The target is a CDI immunity protein domain-containing protein from Gammaproteobacteria.

Target sequence: MEHGFVFDINDNDVLWILKYCLNLMSDTSRFAEKIHQLLDDGETGGQVEWGIHRWNEFASIEYEIDEFDGYRAFMGPEEHGEGHSEYIDVYFDIKTLKDLLCQVCDWYITQYPEQKNDILSIRDKYSF

Starting nanobody, numbered sequentially along the chain: QVQLVESGGGLVQAGGSLRLSCAASGFTTDDRYEHWYRQAPGKEREWVAAIYVGNDKTHYADSVKGRFTISRDNAKNTVYLQMNSLKPEDTAVYYCNVKAYLGRFDFEHYWGQGTQVTVSS

The predicted pose of the binder on its target:
């Protein structure tokens, strides 16, 4: 049985990178913690392989990216990607992020009922 | 167990100096950044400085370059922030933070409780 959320993504989905990152976020028992990381700490993810984050000045050093408004989701280069040399990413606003998080949270509660109160508390704290 | 214990905050006049300390224990990998962040009243928390434990390389926000120095004592597992030429706009709660990489697909932030720095004019 699959443990992570799976968005219905088609080939023309401009937010597919974000949706893929949200699937990775939900494929763990730490989903509520990762939401808190993202919305309070400003980032969640795994090293340089994937992530969702806001801008802060350290991000320019860590990811070698220019300042931006809103949020960024990315997938890192393959370890030795012939024909792949750079991050792929997408930029979006907090409303887009919260709308998609709401869908993942609804699913997550059905899969992990014991974490329902934790998920509902996080949704109340960050208003989504 | 991971523990971050901050100290060294206080009240200081503009132009003065303070040194913040953060005892950072319980980490099993050198693949981590030790950070200072700060949060002024009514503002979002902002990054101040970082040191990478694996090679001691340091980084600074533009607003503090030349005035603040991050350093580490490996024997004590303690990270420091030496703050010189303090300005009223440096007034904030300063937080020790560790970003530890937990393998290829995960990382964790650990936060201290914060220490108040108040710079009076």
């Amino acid at each position: 049985m699959e443990h992570g959320f799976v968005f219905d993504i088609n080939d023309n989905d401009v937010l597919w990178i974000l949706k893929y990152c949200l699937n990775l976020m939900s494929d763990t028992s730490r989903f509520a913690e990762k939401i808190h990381q993202l919305l309070d700490d400003g980032e969640t993810g795994g090293q340089v392989e994937w992530g969702i984050h806001r801008w802060n000045e350290f991000a320019s050093i860590e990811y070698e990216i220019d300042e931006f408004d809103g949020y960024r989701a990315f997938m890192g280069p393959e370890e030795h990607g012939e024909g792949h040399s750079e991050y792929i990413d997408v930029y979006f606003d907090i409303k887009t992020l919260k709308d998609l998080l709401c869908q993942v949270c609804d699913w997550y509660i059905t899969q992990y009922p014991e974490q329902k109160n934790d998920i509902l508390s996080i949704r109340d704290k960050y208003s989504f | 167990q991971v523990q971050l214990v901050e100290s060294g905050g206080g009240l200081v006049q503009a132009g003065g100096s303070l040194r913040l300390s953060c005892a950072a224990s319980g980490f099993t990998t050198d693949d981590r950044y030790e950070h200072w962040y700060r949060q002024a009243p009514g503002k979002e928390r902002e990054w101040v400085a970082a040191i990478y434990v694996g090679n001691d390389k340091t980084h600074y926000a533009d607003s503090v370059k030349g005035r603040f120095t991050i350093s580490r004592d490996n024997a004590k597992n303690t990270v420091y922030l030496q703050m010189n030429s303090l300005k009223p706009e440096d007034t904030a709660v300063y937080y020790c933070n560790v970003k530890a990489y937990l393998g290829r697909f995960d990382f964790e932030h650990y936060w201290g409780q914060g220490t108040q720095v108040t710079v009076s004019s």

All structures and changes in binding described here are computational predictions that have not been checked by experiment.

The first candidate combines Tyr33Phe in the nanobody's CDR1 with Lys99His, Tyr101His and Phe107Ser in CDR3, and it ranks far worse than the starting design. In that baseline, Tyr33 rests against target Phe58, Lys99 forms salt bridges with target Glu43 and Glu62, and Tyr101 touches target Gln47 and hydrogen bonds to Glu62. Phe107 lies along the target stretch from Glu43 to Gly46. The mutant cannot be placed reliably, so its contacts are unknown. Giving up a positive charge and a large hydrophobic side chain together may be too costly, but no single mutation can be blamed.

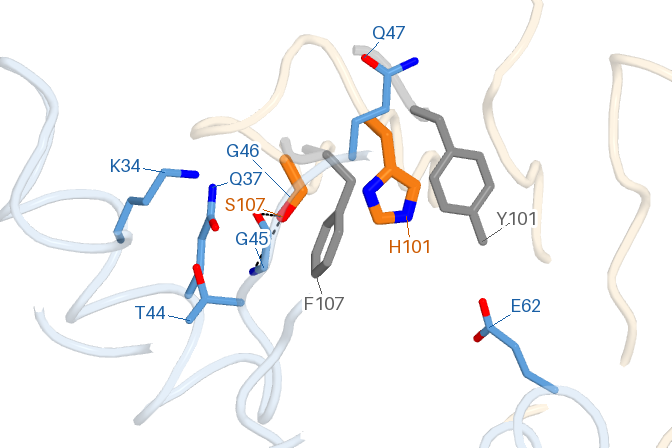
Phe107Ser and Tyr101His near target Gln37, Thr44 to Gln47 and Glu62, with old side chains in gray, new ones in orange and target residues in blue. Only one of the repeated predictions is pictured each time, with dashes for its possible hydrogen bonds; the text follows the consensus of the predictions, so the two can differ.

The next candidate carries Ala50Val in CDR2 with Tyr101Leu, Arg104Lys and Phe107Tyr in CDR3. It underperforms badly in silico. Baseline Ala50 sits against target Phe58, where a branched valine needs more room, and Arg104 pairs with target Glu49. Leucine at 101 cannot supply tyrosine's hydrogen bond, while tyrosine at 107 adds a hydroxyl beside the target strand. Again no dependable binding mode emerges, and the effects cannot be separated.

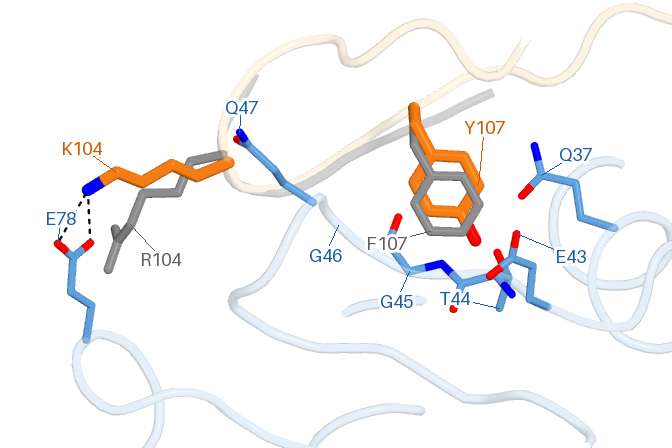
Phe107Tyr and Arg104Lys with target Gln37, Glu43 to Gln47 and Glu78.

With Phe107Leu alone, predicted affinity is essentially unchanged. Leucine still covers target Glu43, Thr44 and Gly45, though no longer Gly46, and its main chain keeps the hydrogen bonds to target Gln37 and Gly45 while adding one to Lys34. Nearby, nanobody Tyr101 loses its bond to target Glu62 and settles against Gly46. Position 107 seems to work through its backbone and a sizeable hydrophobic side chain that need not be aromatic. The baseline keeps phenylalanine.

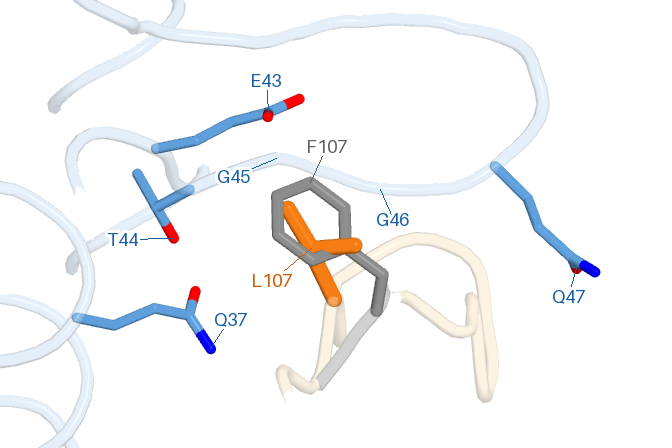
Phe107Leu beside target Gln37 and Glu43 to Gln47.

Gly54Val, in CDR2, is expected neither to help nor to hurt. Neither residue makes lasting contact with the target, so the added hydrophobic surface has no partner. A hydrogen bond from framework Arg45 to the backbone of target Asp40 disappears at no apparent cost. The mutation is not kept.

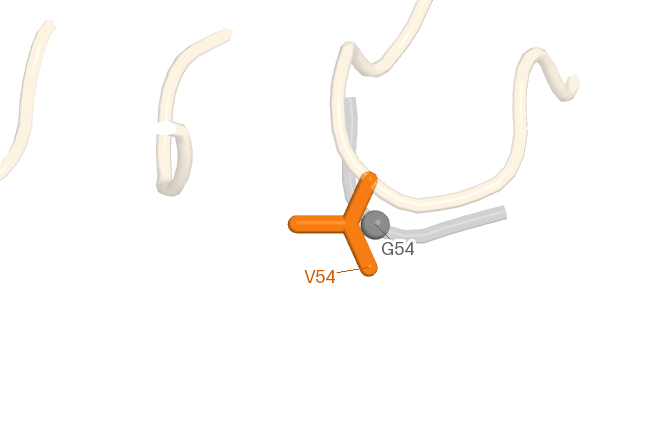
Gly54Val, with no target residue close enough to be drawn.

Tyr52Lys, also in CDR2, is predicted to destabilize the complex. Neither side chain engages the target steadily, so the contacts at this position do not explain the result. Elsewhere, nanobody Arg104 loses its packing and salt bridge with target Glu49, and the Arg45 hydrogen bond goes again. The tyrosine may help support the binding loops indirectly, and it stays.

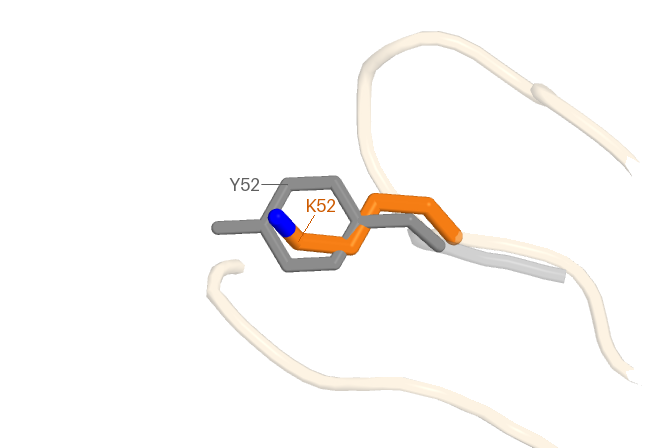
Tyr52Lys, with no target residue within drawing distance.

Glu108Gln, in CDR3, ranks level with the baseline. The glutamate forms a salt bridge with target Arg30 and a hydrogen bond with Gln37, whereas the neutral glutamine hydrogen bonds to target Glu33. This stretch of the target offers polar partners of both charges, which may let one interaction stand in for another. The baseline is unchanged.

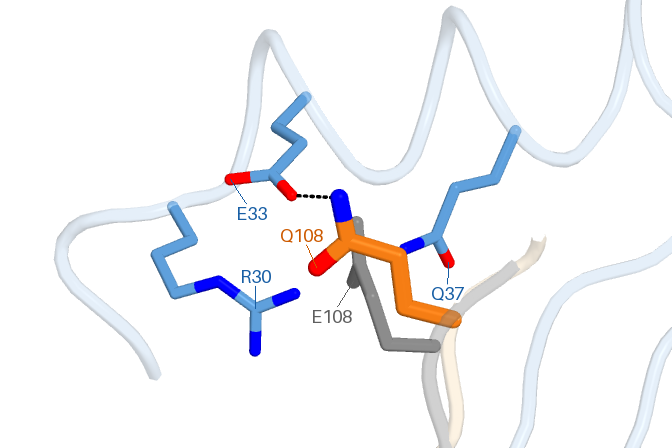
Glu108Gln among target Arg30, Glu33 and Gln37.

Lys57Glu reverses a charge in CDR2, and predicted affinity rises. Nanobody position 57 has no persistent target contact before or after, and the only gain is in CDR3, where Phe105 now leans against target Trp50. The contacts leave the improvement largely unexplained, and simple charge attraction is an unlikely reason because the target is itself acidic. This candidate becomes the baseline.

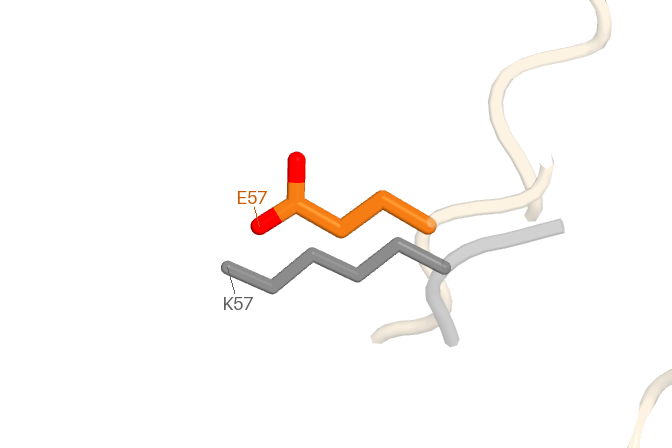
Lys57Glu, with no target residue near enough to appear.

On this background, the CDR1 mutation Tyr33Asp is expected to hurt. The tyrosine ring lies against target Phe58, while the short, charged aspartate finds no stable partner. Nanobody Tyr52 now touches Phe58 instead, and Tyr101 loses its hydrogen bond to target Glu62. An exposed phenylalanine is probably better served by another ring than by a carboxylate, especially with an acidic target residue close by. Tyr33 is retained.

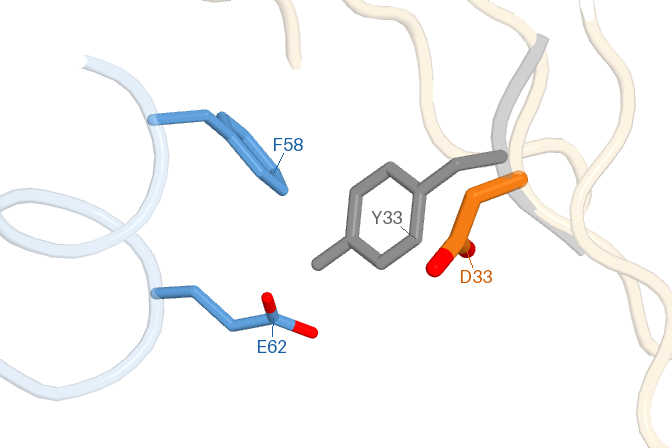
Tyr33Asp near target Phe58 and Glu62.

Phe105Leu, in CDR3, makes no appreciable difference to the ranking. Leucine gives up the ring's contacts with target Trp50 and Glu79 but preserves the main-chain hydrogen bond to Trp50. Nanobody Asp31 also loses a hydrogen bond to target Gln47. The backbone interaction at 105 appears to matter more than the aromatic packing, and the mutation is not adopted.

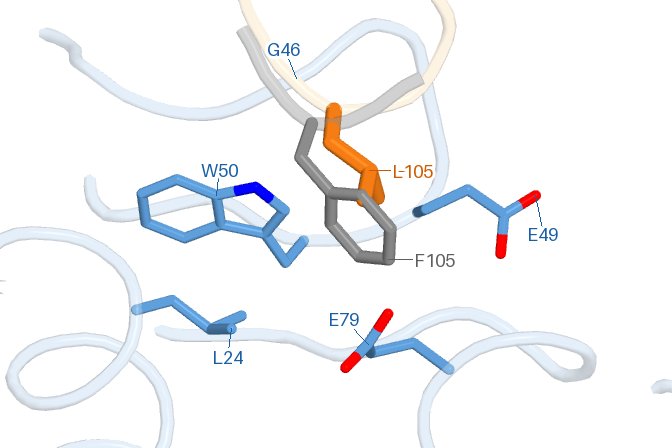
Phe105Leu with target Leu24, Gly46, Glu49, Trp50 and Glu79.

A candidate joining Asp31Phe in CDR1 to Gly103Leu, Phe105Met and Asp106Glu in CDR3 ranks worse. Phe31 cannot make the aspartate's hydrogen bond to target Gln47, and Leu103 loses the glycine's faint contact with that residue. Met105 leaves target Trp50 for Gln47 and Val48. Glu106 keeps the salt bridge to target Arg30 but not the one to Lys34, and nanobody Arg104 loses its backbone bond to Gln47. The pattern suggests a displaced CDR3, although any of the mutations could be responsible. None is carried forward.

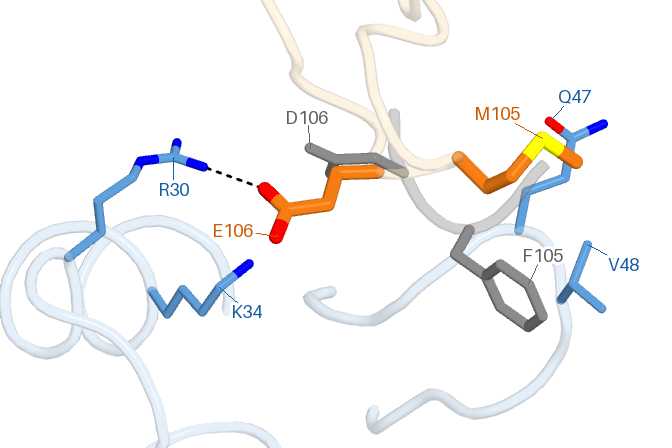
Phe105Met and Asp106Glu with target Arg30, Lys34, Gln47 and Val48, the old binder laid onto the new pose.

When Asp106Asn is made alone, predicted affinity falls. Aspartate pairs with target Arg30 and Lys34, whereas asparagine, similar in size but uncharged, lies against target Gly46 and Gln47 and hydrogen bonds to the Gln47 backbone. Nanobody Asp31 and Tyr101 lose their own contacts with Gln47. The negative charge probably anchors the loop to this basic patch, and the new hydrogen bond seems a poor substitute. Asp106 stays.

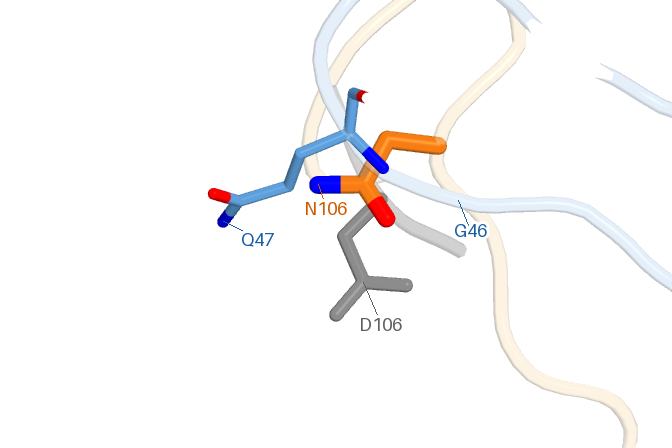
Asp106Asn beside target Gly46 and Gln47, the old binder laid onto the new pose.

His109Asn, near the end of CDR3, is predicted to stabilize the complex. Histidine touches target Asp41 and Glu43 and hydrogen bonds to Glu43, while the smaller asparagine hydrogen bonds to Asp41. Nanobody Phe107 gains contact with target Gln37, as Glu108 lets go of both Gln37 and Arg30. A compact amide may suit this acidic spot and let the loop settle more comfortably. The mutation joins Lys57Glu in the baseline.

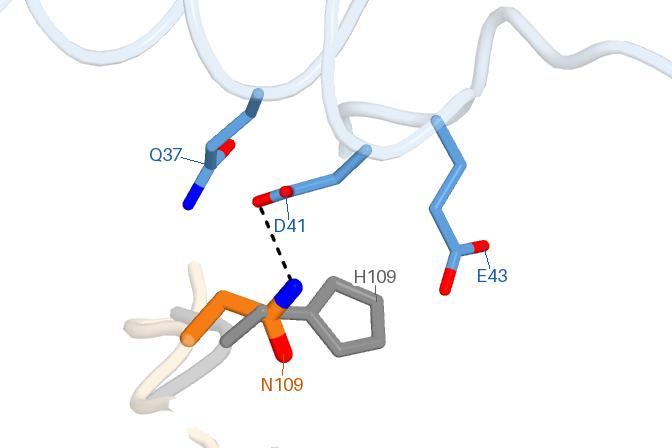
His109Asn with target Gln37, Asp41 and Glu43.

The next candidate brings together Asp30Ser and Arg32Leu in CDR1 and Arg104Pro and Phe107Tyr in CDR3, and it outperforms the baseline in silico. Nanobody positions 30 and 32 have no steady target contact in either form. Pro104 gives up arginine's salt bridges to target Glu49 and Glu78, yet still touches Glu49 and keeps the backbone hydrogen bond to Gln47. Tyr107 covers much the same surface as phenylalanine and adds a hydrogen bond to the backbone of target Glu43. Nanobody Leu102 and Asp106 gain packing against target Arg30 and Lys34 respectively, while Lys99 and Tyr101 release target Glu62.

Proline may stiffen the loop, and the tyrosine hydroxyl may secure it, but the credit belongs to the group. Phe107Tyr also appears in the second candidate, which shows how little a combination reveals about one member. All four mutations enter the baseline.

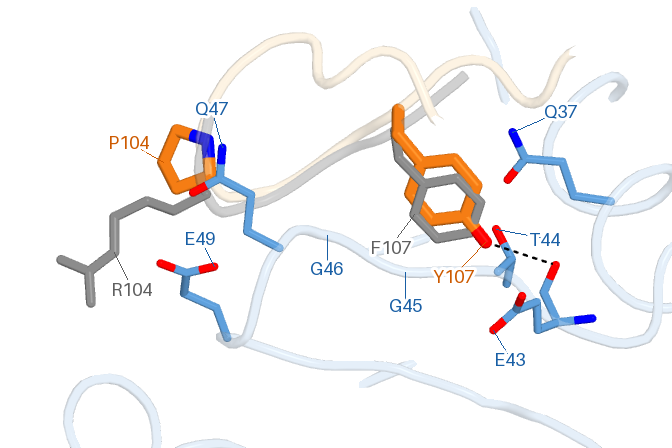
Phe107Tyr and Arg104Pro with target Gln37, Glu43 to Gln47 and Glu49.

Ala50Met, in CDR2, ranks worse. Methionine touches target Phe58 just as alanine does, but nanobody Tyr33 loses its contact with that ring. In CDR3, Leu102 and Asp106 lose their new packing, despite small gains at neighboring positions. The longer side chain probably crowds the cluster around Phe58, so alanine remains.

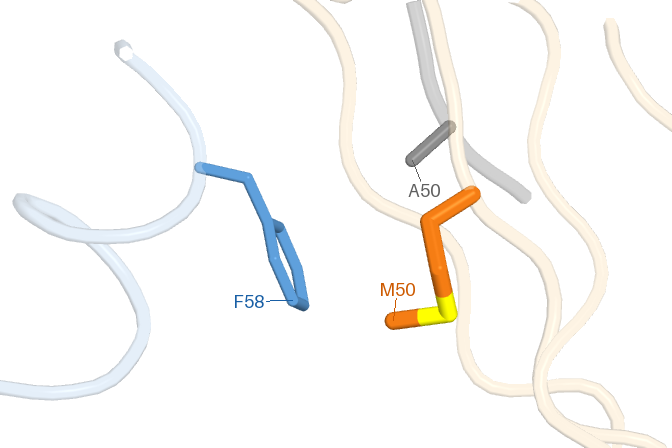
Ala50Met next to target Phe58.

Pro104Phe, in CDR3, is expected to hurt severely. Like proline, phenylalanine touches target Glu49 and makes the backbone hydrogen bond to Gln47, so the contacts do not account for the drop. A bulky hydrophobic ring may be ill suited to this acidic edge, which accommodates both a compact proline and a flexible, positive arginine. Proline is kept.

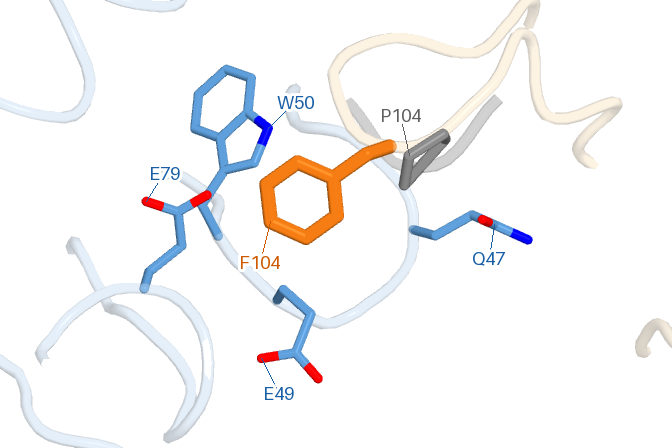
Pro104Phe with target Gln47, Glu49, Trp50 and Glu79.

The best design carries Asp30Ser, Arg32Leu, Lys57Glu, Arg104Pro, Phe107Tyr and His109Asn. It ranks far better than the start, and its interface is predicted with confidence.

Final sequence: QVQLVESGGGLVQAGGSLRLSCAASGFTTSDLYEHWYRQAPGKEREWVAAIYVGNDETHYADSVKGRFTISRDNAKNTVYLQMNSLKPEDTAVYYCNVKAYLGPFDYENYWGQGTQVTVSS

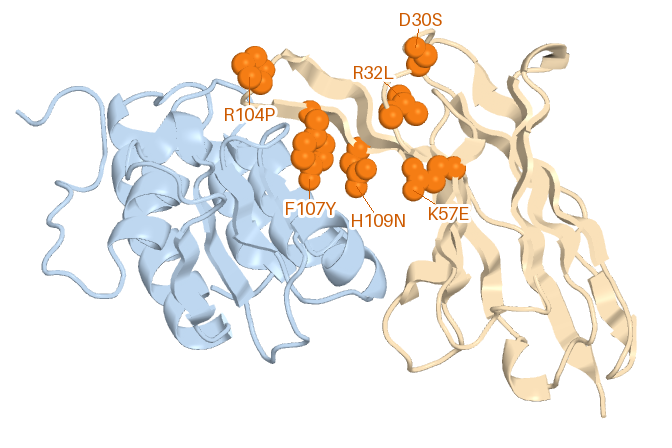
The final complex, with the target in pale blue, the nanobody in pale orange and side chains that differ from the start as orange spheres.

Against this target, the predictions favor a close-fitting cluster around target Phe58, formed by nanobody Tyr33, His35, Trp47, Ala50 and His59, with a ring at 33 and a small side chain at 50. They also favor a CDR3 held by backbone hydrogen bonds from positions 104, 105 and 107 to target Gln47, Trp50 and Gln37. Position 107 suits a large, mostly hydrophobic residue over the target's Thr44 to Gly46 stretch, and 105 accepts phenylalanine or leucine. Position 106 prefers aspartate facing target Arg30 and Lys34, while Lys99 pairs with target Glu43. Asparagine is favored at 109, joining framework Arg45 and Trp111 around target Asp41.

Away from direct contact, the predictions prefer glutamate to lysine at nanobody position 57 and tyrosine to lysine at 52. They argue against a carboxylate at 33, a long side chain at 50, phenylalanine in place of Pro104, and removing the charge at 106.